User: A lone tryptophan sits in the long loop that forms part of this site on an Aeromicrobium peptidase. What does a minibinder need in order to fit there?

Target sequence: MPADRTPRQSFDLIVTDVLASLQHQEPPAAPPVEVVVEEAPLLPSDWTDAVPTSTINPRGAGHRIVIYRLPITTRARTPEELTLHVVEVLLHRLADAWDISPDDLDPPS

Starting binder sequence: HTTIDTFYFEFDGYLVRVDMIITDDEIYLIFTVFDAKEGPEGKVLGEHTLYVEGEKTEEELKIMAQVWFLVWREQQ

Structure prediction before any mutation:
Amino acid sequence: MPADRTPRQSFDLIVTDVLASLQHQEPPAAPPVEVVVEEAPLLPSDWTDAVPTSTINPRGAGHRIVIYRLPITTRARTPEELTLHVVEVLLHRLADAWDISPDDLDPPS
Amino acid sequence: HTTIDTFYFEFDGYLVRVDMIITDDEIYLIFTVFDAKEGPEGKVLGEHTLYVEGEKTEEELKIMAQVWFLVWREQQ
Repeated sequence: MPADRTPRQSFDLIVTDVLASLQHQEPPAAPPVEVVVEEAPLLPSDWTDAVPTSTINPRGAGHRIVIYRLPITTRARTPEELTLHVVEVLLHRLADAWDISPDDLDPPS
Repeated sequence: HTTIDTFYFEFDGYLVRVDMIITDDEIYLIFTVFDAKEGPEGKVLGEHTLYVEGEKTEEELKIMAQVWFLVWREQQ
């Protein structure tokens, strides 16, 4: 029998599933996007704003999106909330990377 | 073998105790939050256990602890 997934492996699967659903909605000629998961952002010692759940940066002709697991999981109270948070983060970052309105993307059902 | 190491940090009027539990197979962090003026003998304002996956340096663990605390504080 395969071993149960660790929390990080479970998070990675959620990200993969959500991303696959959103990527089939990619507009024509959209720039490439790389999505990676990291545990936590590195923040200045005097950080006073909300902890970010993601960053987006240029990478070649496209963008690299980093999704931060710890801020997302710490804010989620249920597995359903966790999935909804991942959807929200990825939807908005992909819309930004593809230069479209978030309203143009349908969340996974 | 189990190794327990403890560090504290203070931020925004809170005192956070972080217990790092290191066994042969896993690392986890136990966070305990106190009012900084009352110290660790005062009321516990928050508690949380975080399972750490993969190899992490002490610096990486401290970054994770600080990020957890900042998110916890936002929710207060």

Advisor: The starting binder lays its helix across that loop and a neighboring target helix, with further contacts from a strand and a loop of its own. All structures here are computed, and each mutation's effect is inferred from a model's assessment of the interface, not measured. Each round is compared with the best design so far, the incumbent.

User: What does Glu74 to Leu do in the binder's helix?

Advisor: Predicted affinity decreases sharply. Glu74 rests against target Ala50, hydrogen-bonds to the backbone of Val51 and forms a salt bridge with Arg75. With leucine, the binder has no reliable placement, probably because a hydrocarbon side chain can make neither polar bond.

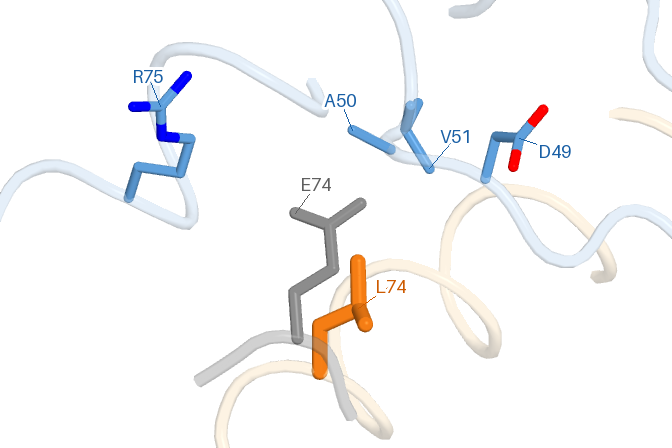
Binder Glu74 to Leu, with the old side chain in gray, the new one in orange, and target Asp49, Ala50, Val51 and Arg75 in blue. These views use one predicted model apiece and draw its polar contacts as dashes; the text follows the consensus of the predictions, so the two can differ.

User: And Val71 to Pro, in the same helix?

Advisor: This brings a large decrease in predicted affinity. Valine nestles among target Val51, Pro71, Thr74 and Arg75, while the proline variant has no dependable modelled position. Proline lacks a backbone amide hydrogen and likely distorts the helix where it meets the target.

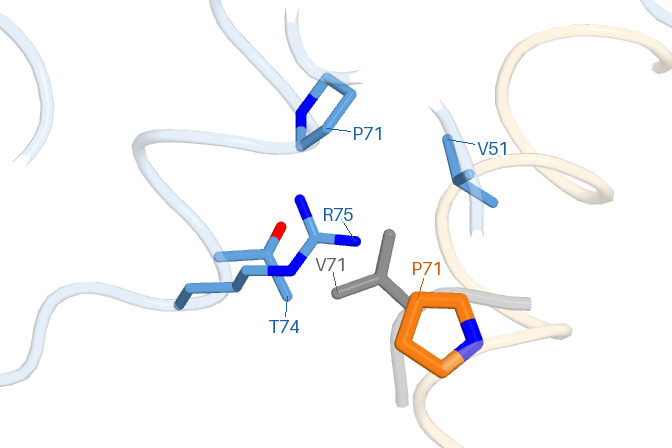
Binder Val71 to Pro, with target Val51, Pro71, Thr74 and Arg75.

User: What about two helix mutations together, Val67 to Leu and Gln75 to Asp?

Advisor: Predicted affinity decreases steeply, and no convincing complex emerges. Binder Val67 fits against target Ala40, Pro41, Leu70 and Pro71, whereas Gln75 only grazes target Thr74 and Arg75. Leucine may overcrowd the valine's niche, but this round cannot separate the two mutations.

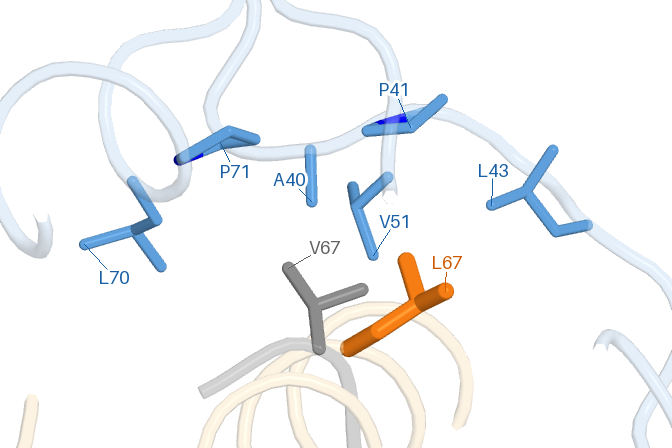
Binder Val67 to Leu, with target residues including Ala40, Pro41, Leu70 and Pro71.

User: How does Glu74 to Ile fare?

Advisor: Predicted affinity decreases. Isoleucine just brushes target Ala50 and gives up the bonds to Val51 and Arg75. Elsewhere the binder gains contacts with target Arg69 and Pro44 and loses some with Thr6 and Arg8. Both hydrophobic replacements suggest that glutamate's polar bonds matter.

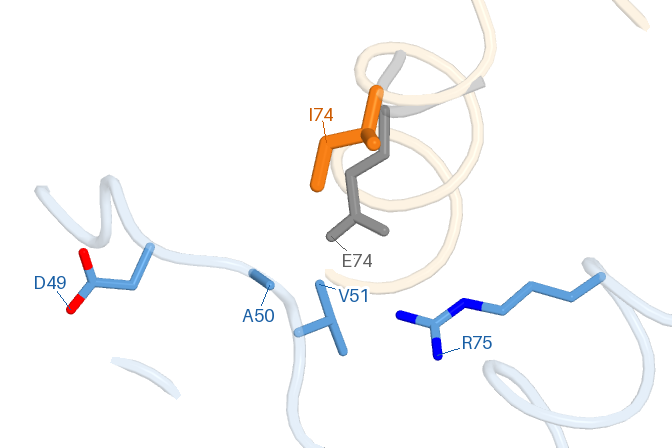
Binder Glu74 to Ile, beside target Asp49, Ala50, Val51 and Arg75.

User: What happens with Glu53 to Pro, in a binder loop?

Advisor: A large decrease in predicted affinity leaves the starting design as the incumbent. Glutamate lies against target Thr6 and Arg8, hydrogen-bonding to the former and to the backbone of the latter. Proline touches target Arg8 and Glu39 but makes neither bond, which may explain the loss, along with its restriction of the loop's shape.

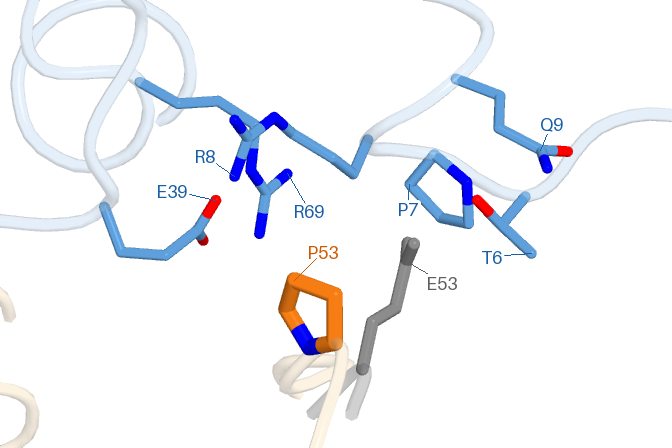
Binder Glu53 to Pro, with target residues including Thr6, Arg8 and Glu39.

User: And Gln66 to Tyr, in the helix?

Advisor: Predicted affinity increases, making this the incumbent. Glutamine has no consistent partner, but tyrosine lies along target Leu43, Pro44 and Ser45 and hydrogen-bonds to the backbone of Pro44 and of Trp47, the loop's tryptophan. An aromatic ring plausibly offers that loop a firmer surface than flexible glutamine does.

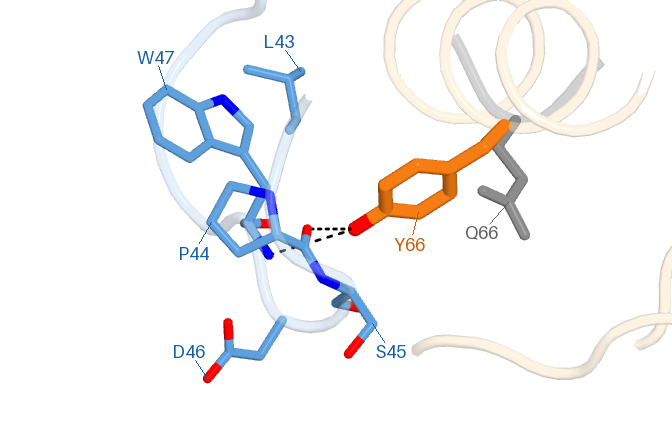
Binder Gln66 to Tyr, with target Leu43, Pro44, Ser45, Asp46 and Trp47.

User: What does Leu50 to Phe do on the binder's fourth strand?

Advisor: It increases predicted affinity and is carried forward with Tyr66. Leucine reaches only target Leu70, while phenylalanine also meets Glu39 and Arg69, so the larger ring probably covers this patch better. Nearby, binder Phe31 gains contact with target Leu70, and binder His48 with target Thr74. Binder Glu53 loses its hydrogen bond to target Thr6, and binder Met64 leaves target Glu39.

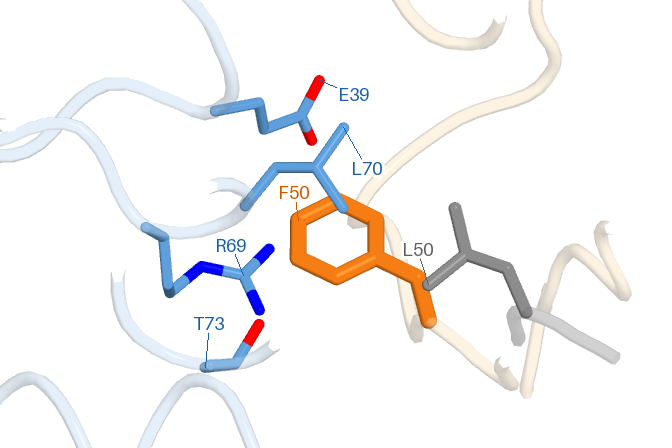
Binder Leu50 to Phe, with target Glu39, Arg69, Leu70 and Thr73.

User: What about Thr57 to Ser, in a loop?

Advisor: Predicted affinity is essentially unchanged, so the incumbent stays. Neither side chain keeps contact with the target.

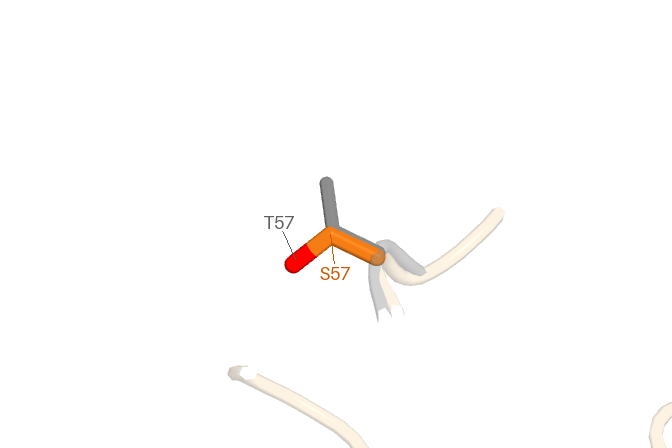
Binder Thr57 to Ser, with no target residue close enough to draw.

User: And the binder's own Leu70 to Val, in its helix?

Advisor: Predicted affinity decreases greatly. In the incumbent, this leucine spans target Trp47 and Val51, but valine reaches only Val51. Binder Tyr66 also loses its packing against target Leu43 and Ser45. Leucine's length seems to help seat the whole loop, and new contacts with target Thr73 and Arg75 do not compensate.

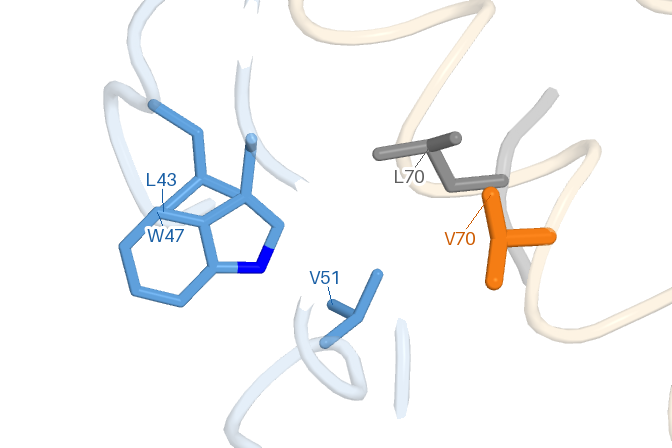
Binder Leu70 to Val, with target Leu43, Trp47 and Val51.

User: How does the loop mutation Thr23 to Ser turn out?

Advisor: Predicted affinity holds about level, and threonine is retained. The position has no lasting target contact with either residue.

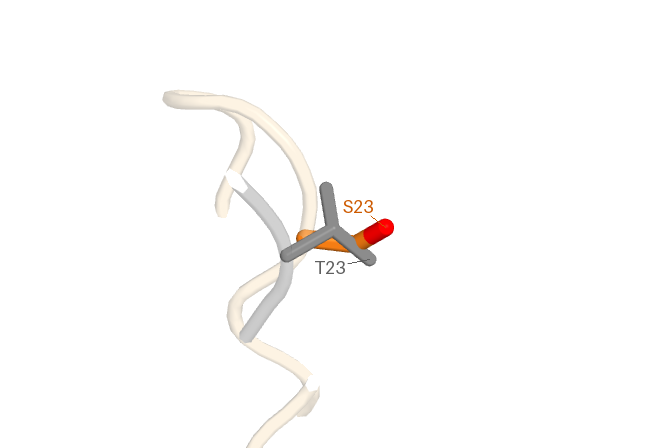
Binder Thr23 to Ser, with no target residue near enough to show.

User: And Glu59 to Ala, in the helix?

Advisor: There is little change in predicted affinity, and the incumbent stands. Neither residue engages the target steadily, although binder Met64 regains contact with target Glu39.

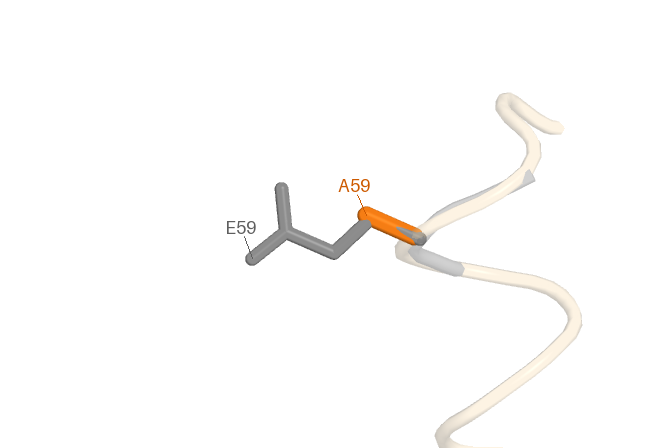
Binder Glu59 to Ala, with no target residue within drawing range.

User: What comes of Gln75 to Thr, near the helix's end?

Advisor: Predicted affinity stays about the same, so glutamine remains. Threonine gives up the glancing contacts with target Thr74 and Arg75, which apparently contribute little.

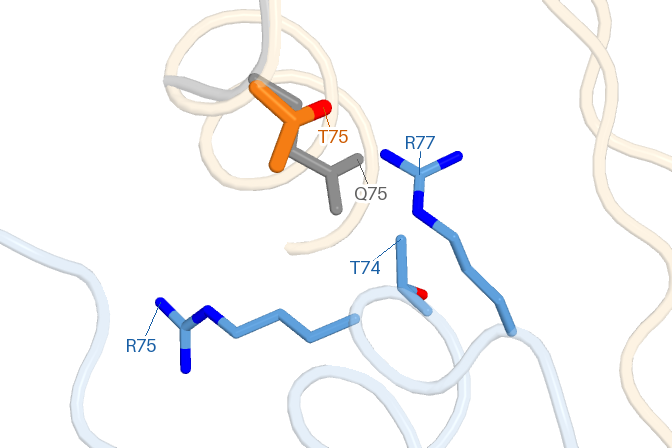
Binder Gln75 to Thr, with target Thr74, Arg75 and Arg77.

User: What about Lys56 to Met in a loop, together with Glu60 to Gln in the helix?

Advisor: Predicted affinity increases, and both mutations join the incumbent. Lysine's salt bridge with target Glu39 gives way to a light touch from methionine, while position 60 has no steady contact before or after. Binder Glu53 recovers its hydrogen bond to target Thr6, and binder Met64 its contact with target Glu39, but binder Phe31 and His48 lose their contacts with target Leu70 and Thr74. These exchanges do not clearly explain the gain, and neither mutation can take the credit alone.

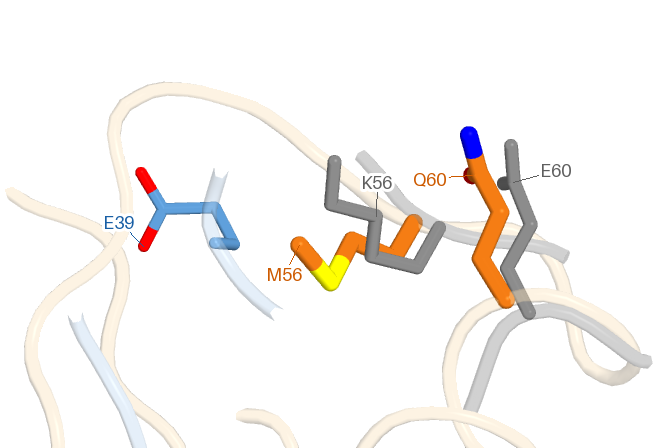
Binder Lys56 to Met and Glu60 to Gln, with target Glu39.

User: What does Gln75 to Glu do?

Advisor: It leaves predicted affinity much as it is and is not adopted. Glutamine skims target Thr74 and Arg75, and glutamate only skims Arg75, forming no salt bridge despite the opposite charges.

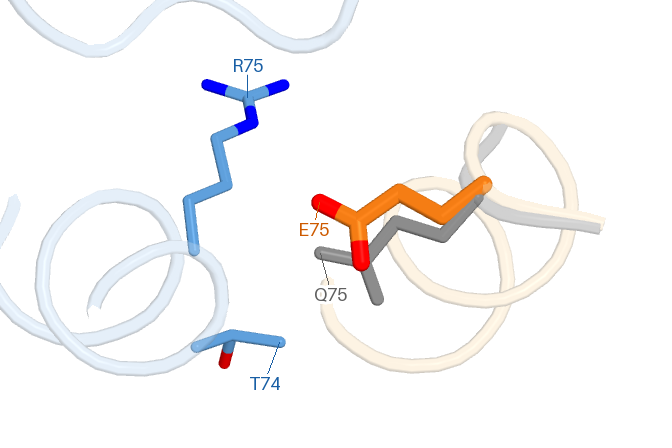
Binder Gln75 to Glu, beside target Thr74 and Arg75.

User: And Tyr66 to His?

Advisor: Predicted affinity hardly moves, and tyrosine stays. In the incumbent it lies against target Leu43, Ser45 and Trp47 and hydrogen-bonds to the backbone of the last two. Histidine keeps only the Leu43 contact. A ring against Leu43 may therefore be what counts, more than those hydrogen bonds.

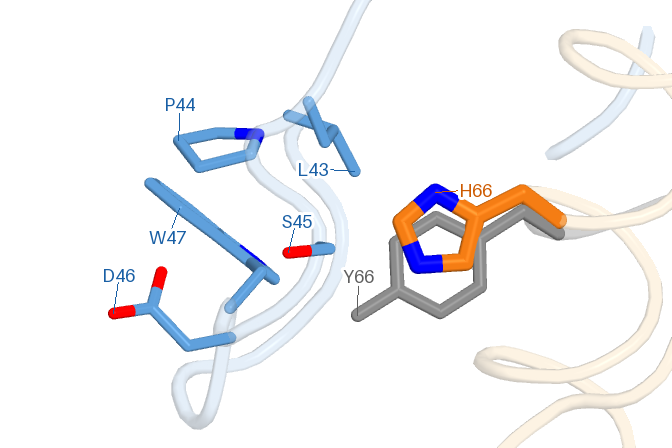
Binder Tyr66 to His, with target Leu43, Pro44, Ser45, Asp46 and Trp47.

User: How do Leu70 to Tyr and Val71 to Ile fare together in the binder's helix?

Advisor: The pair decreases predicted affinity and is set aside. Isoleucine keeps valine's partners, target Val51, Pro71, Thr74 and Arg75. The new tyrosine loses leucine's contact with target Trp47 and scarcely reaches Val51, while binder Tyr66 loses contacts with target Ser45 and Trp47. That hints at a poor fit for the bulky ring at position 70, though neither mutation is tested alone.

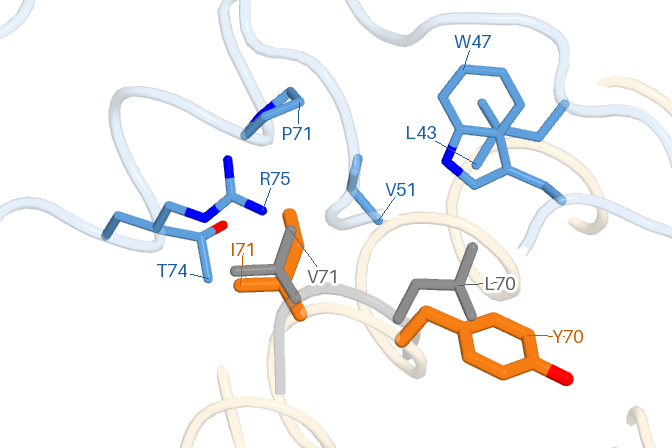
Binder Leu70 to Tyr and Val71 to Ile, with target Leu43, Trp47, Val51, Pro71, Thr74 and Arg75.

User: What about Gln75 to Leu?

Advisor: No appreciable change in predicted affinity follows, and the incumbent is kept. Like glutamine, leucine only brushes target Thr74 and Arg75. With threonine and glutamate also tolerated here, Val67 to Leu looks the likelier cause of the earlier paired loss, although aspartate at position 75 is untested by itself.

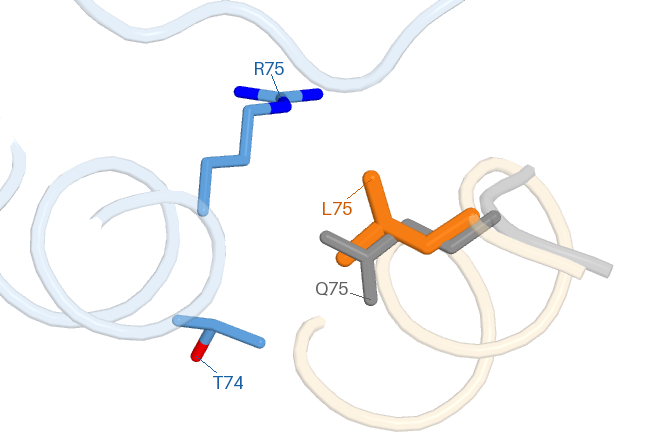
Binder Gln75 to Leu, with target Thr74 and Arg75.

User: Which design comes out best overall?

Advisor: It is the one combining Leu50 to Phe, Lys56 to Met, Glu60 to Gln and Gln66 to Tyr. Its predicted affinity is far above the starting design's, and its interface is modelled with confidence.

Final binder sequence: HTTIDTFYFEFDGYLVRVDMIITDDEIYLIFTVFDAKEGPEGKVLGEHTFYVEGEMTEEQLKIMAYVWFLVWREQQ

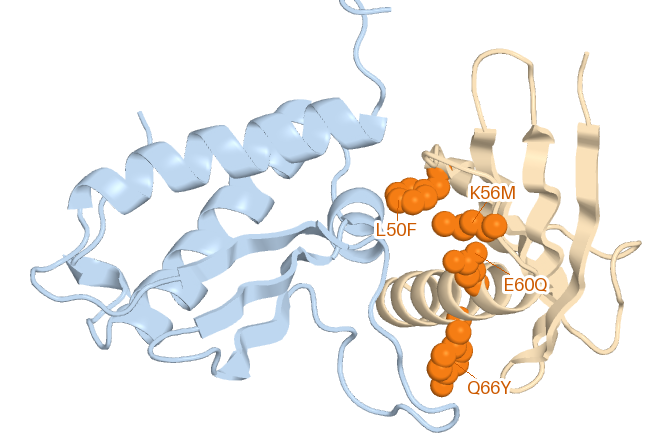
The whole final complex, with the target in pale blue, the binder in pale orange and the side chains that differ from the start as orange spheres.

User: So what does this target want from a binder?

Advisor: The predictions favor a helix with a closely fitted hydrophobic face. Compact valines at binder positions 67 and 71 sit around target Pro71, and a leucine at position 70 reaches target Trp47 and Val51. Binder Ile63, Met64 and Trp68 extend that face, though no round varies them. Rings are favored on either side, with tyrosine or histidine at position 66 against target Leu43, and phenylalanine at position 50 against target Glu39, Arg69 and Leu70.

Glutamates are preferred at the edges, where binder Glu74 bonds to target Arg75 and the Val51 backbone, and binder Glu53 to target Thr6. Binder Met56 and Gln60 are favored as a pair, for unclear reasons, while the mutations tried alone at positions 23, 57, 59 and 75 make little difference. The predictions argue against hydrophobic replacements for Glu74, proline at positions 53 or 71, and valine at position 70. Less certainly, they also discourage extra bulk in the middle of the helix's binding face.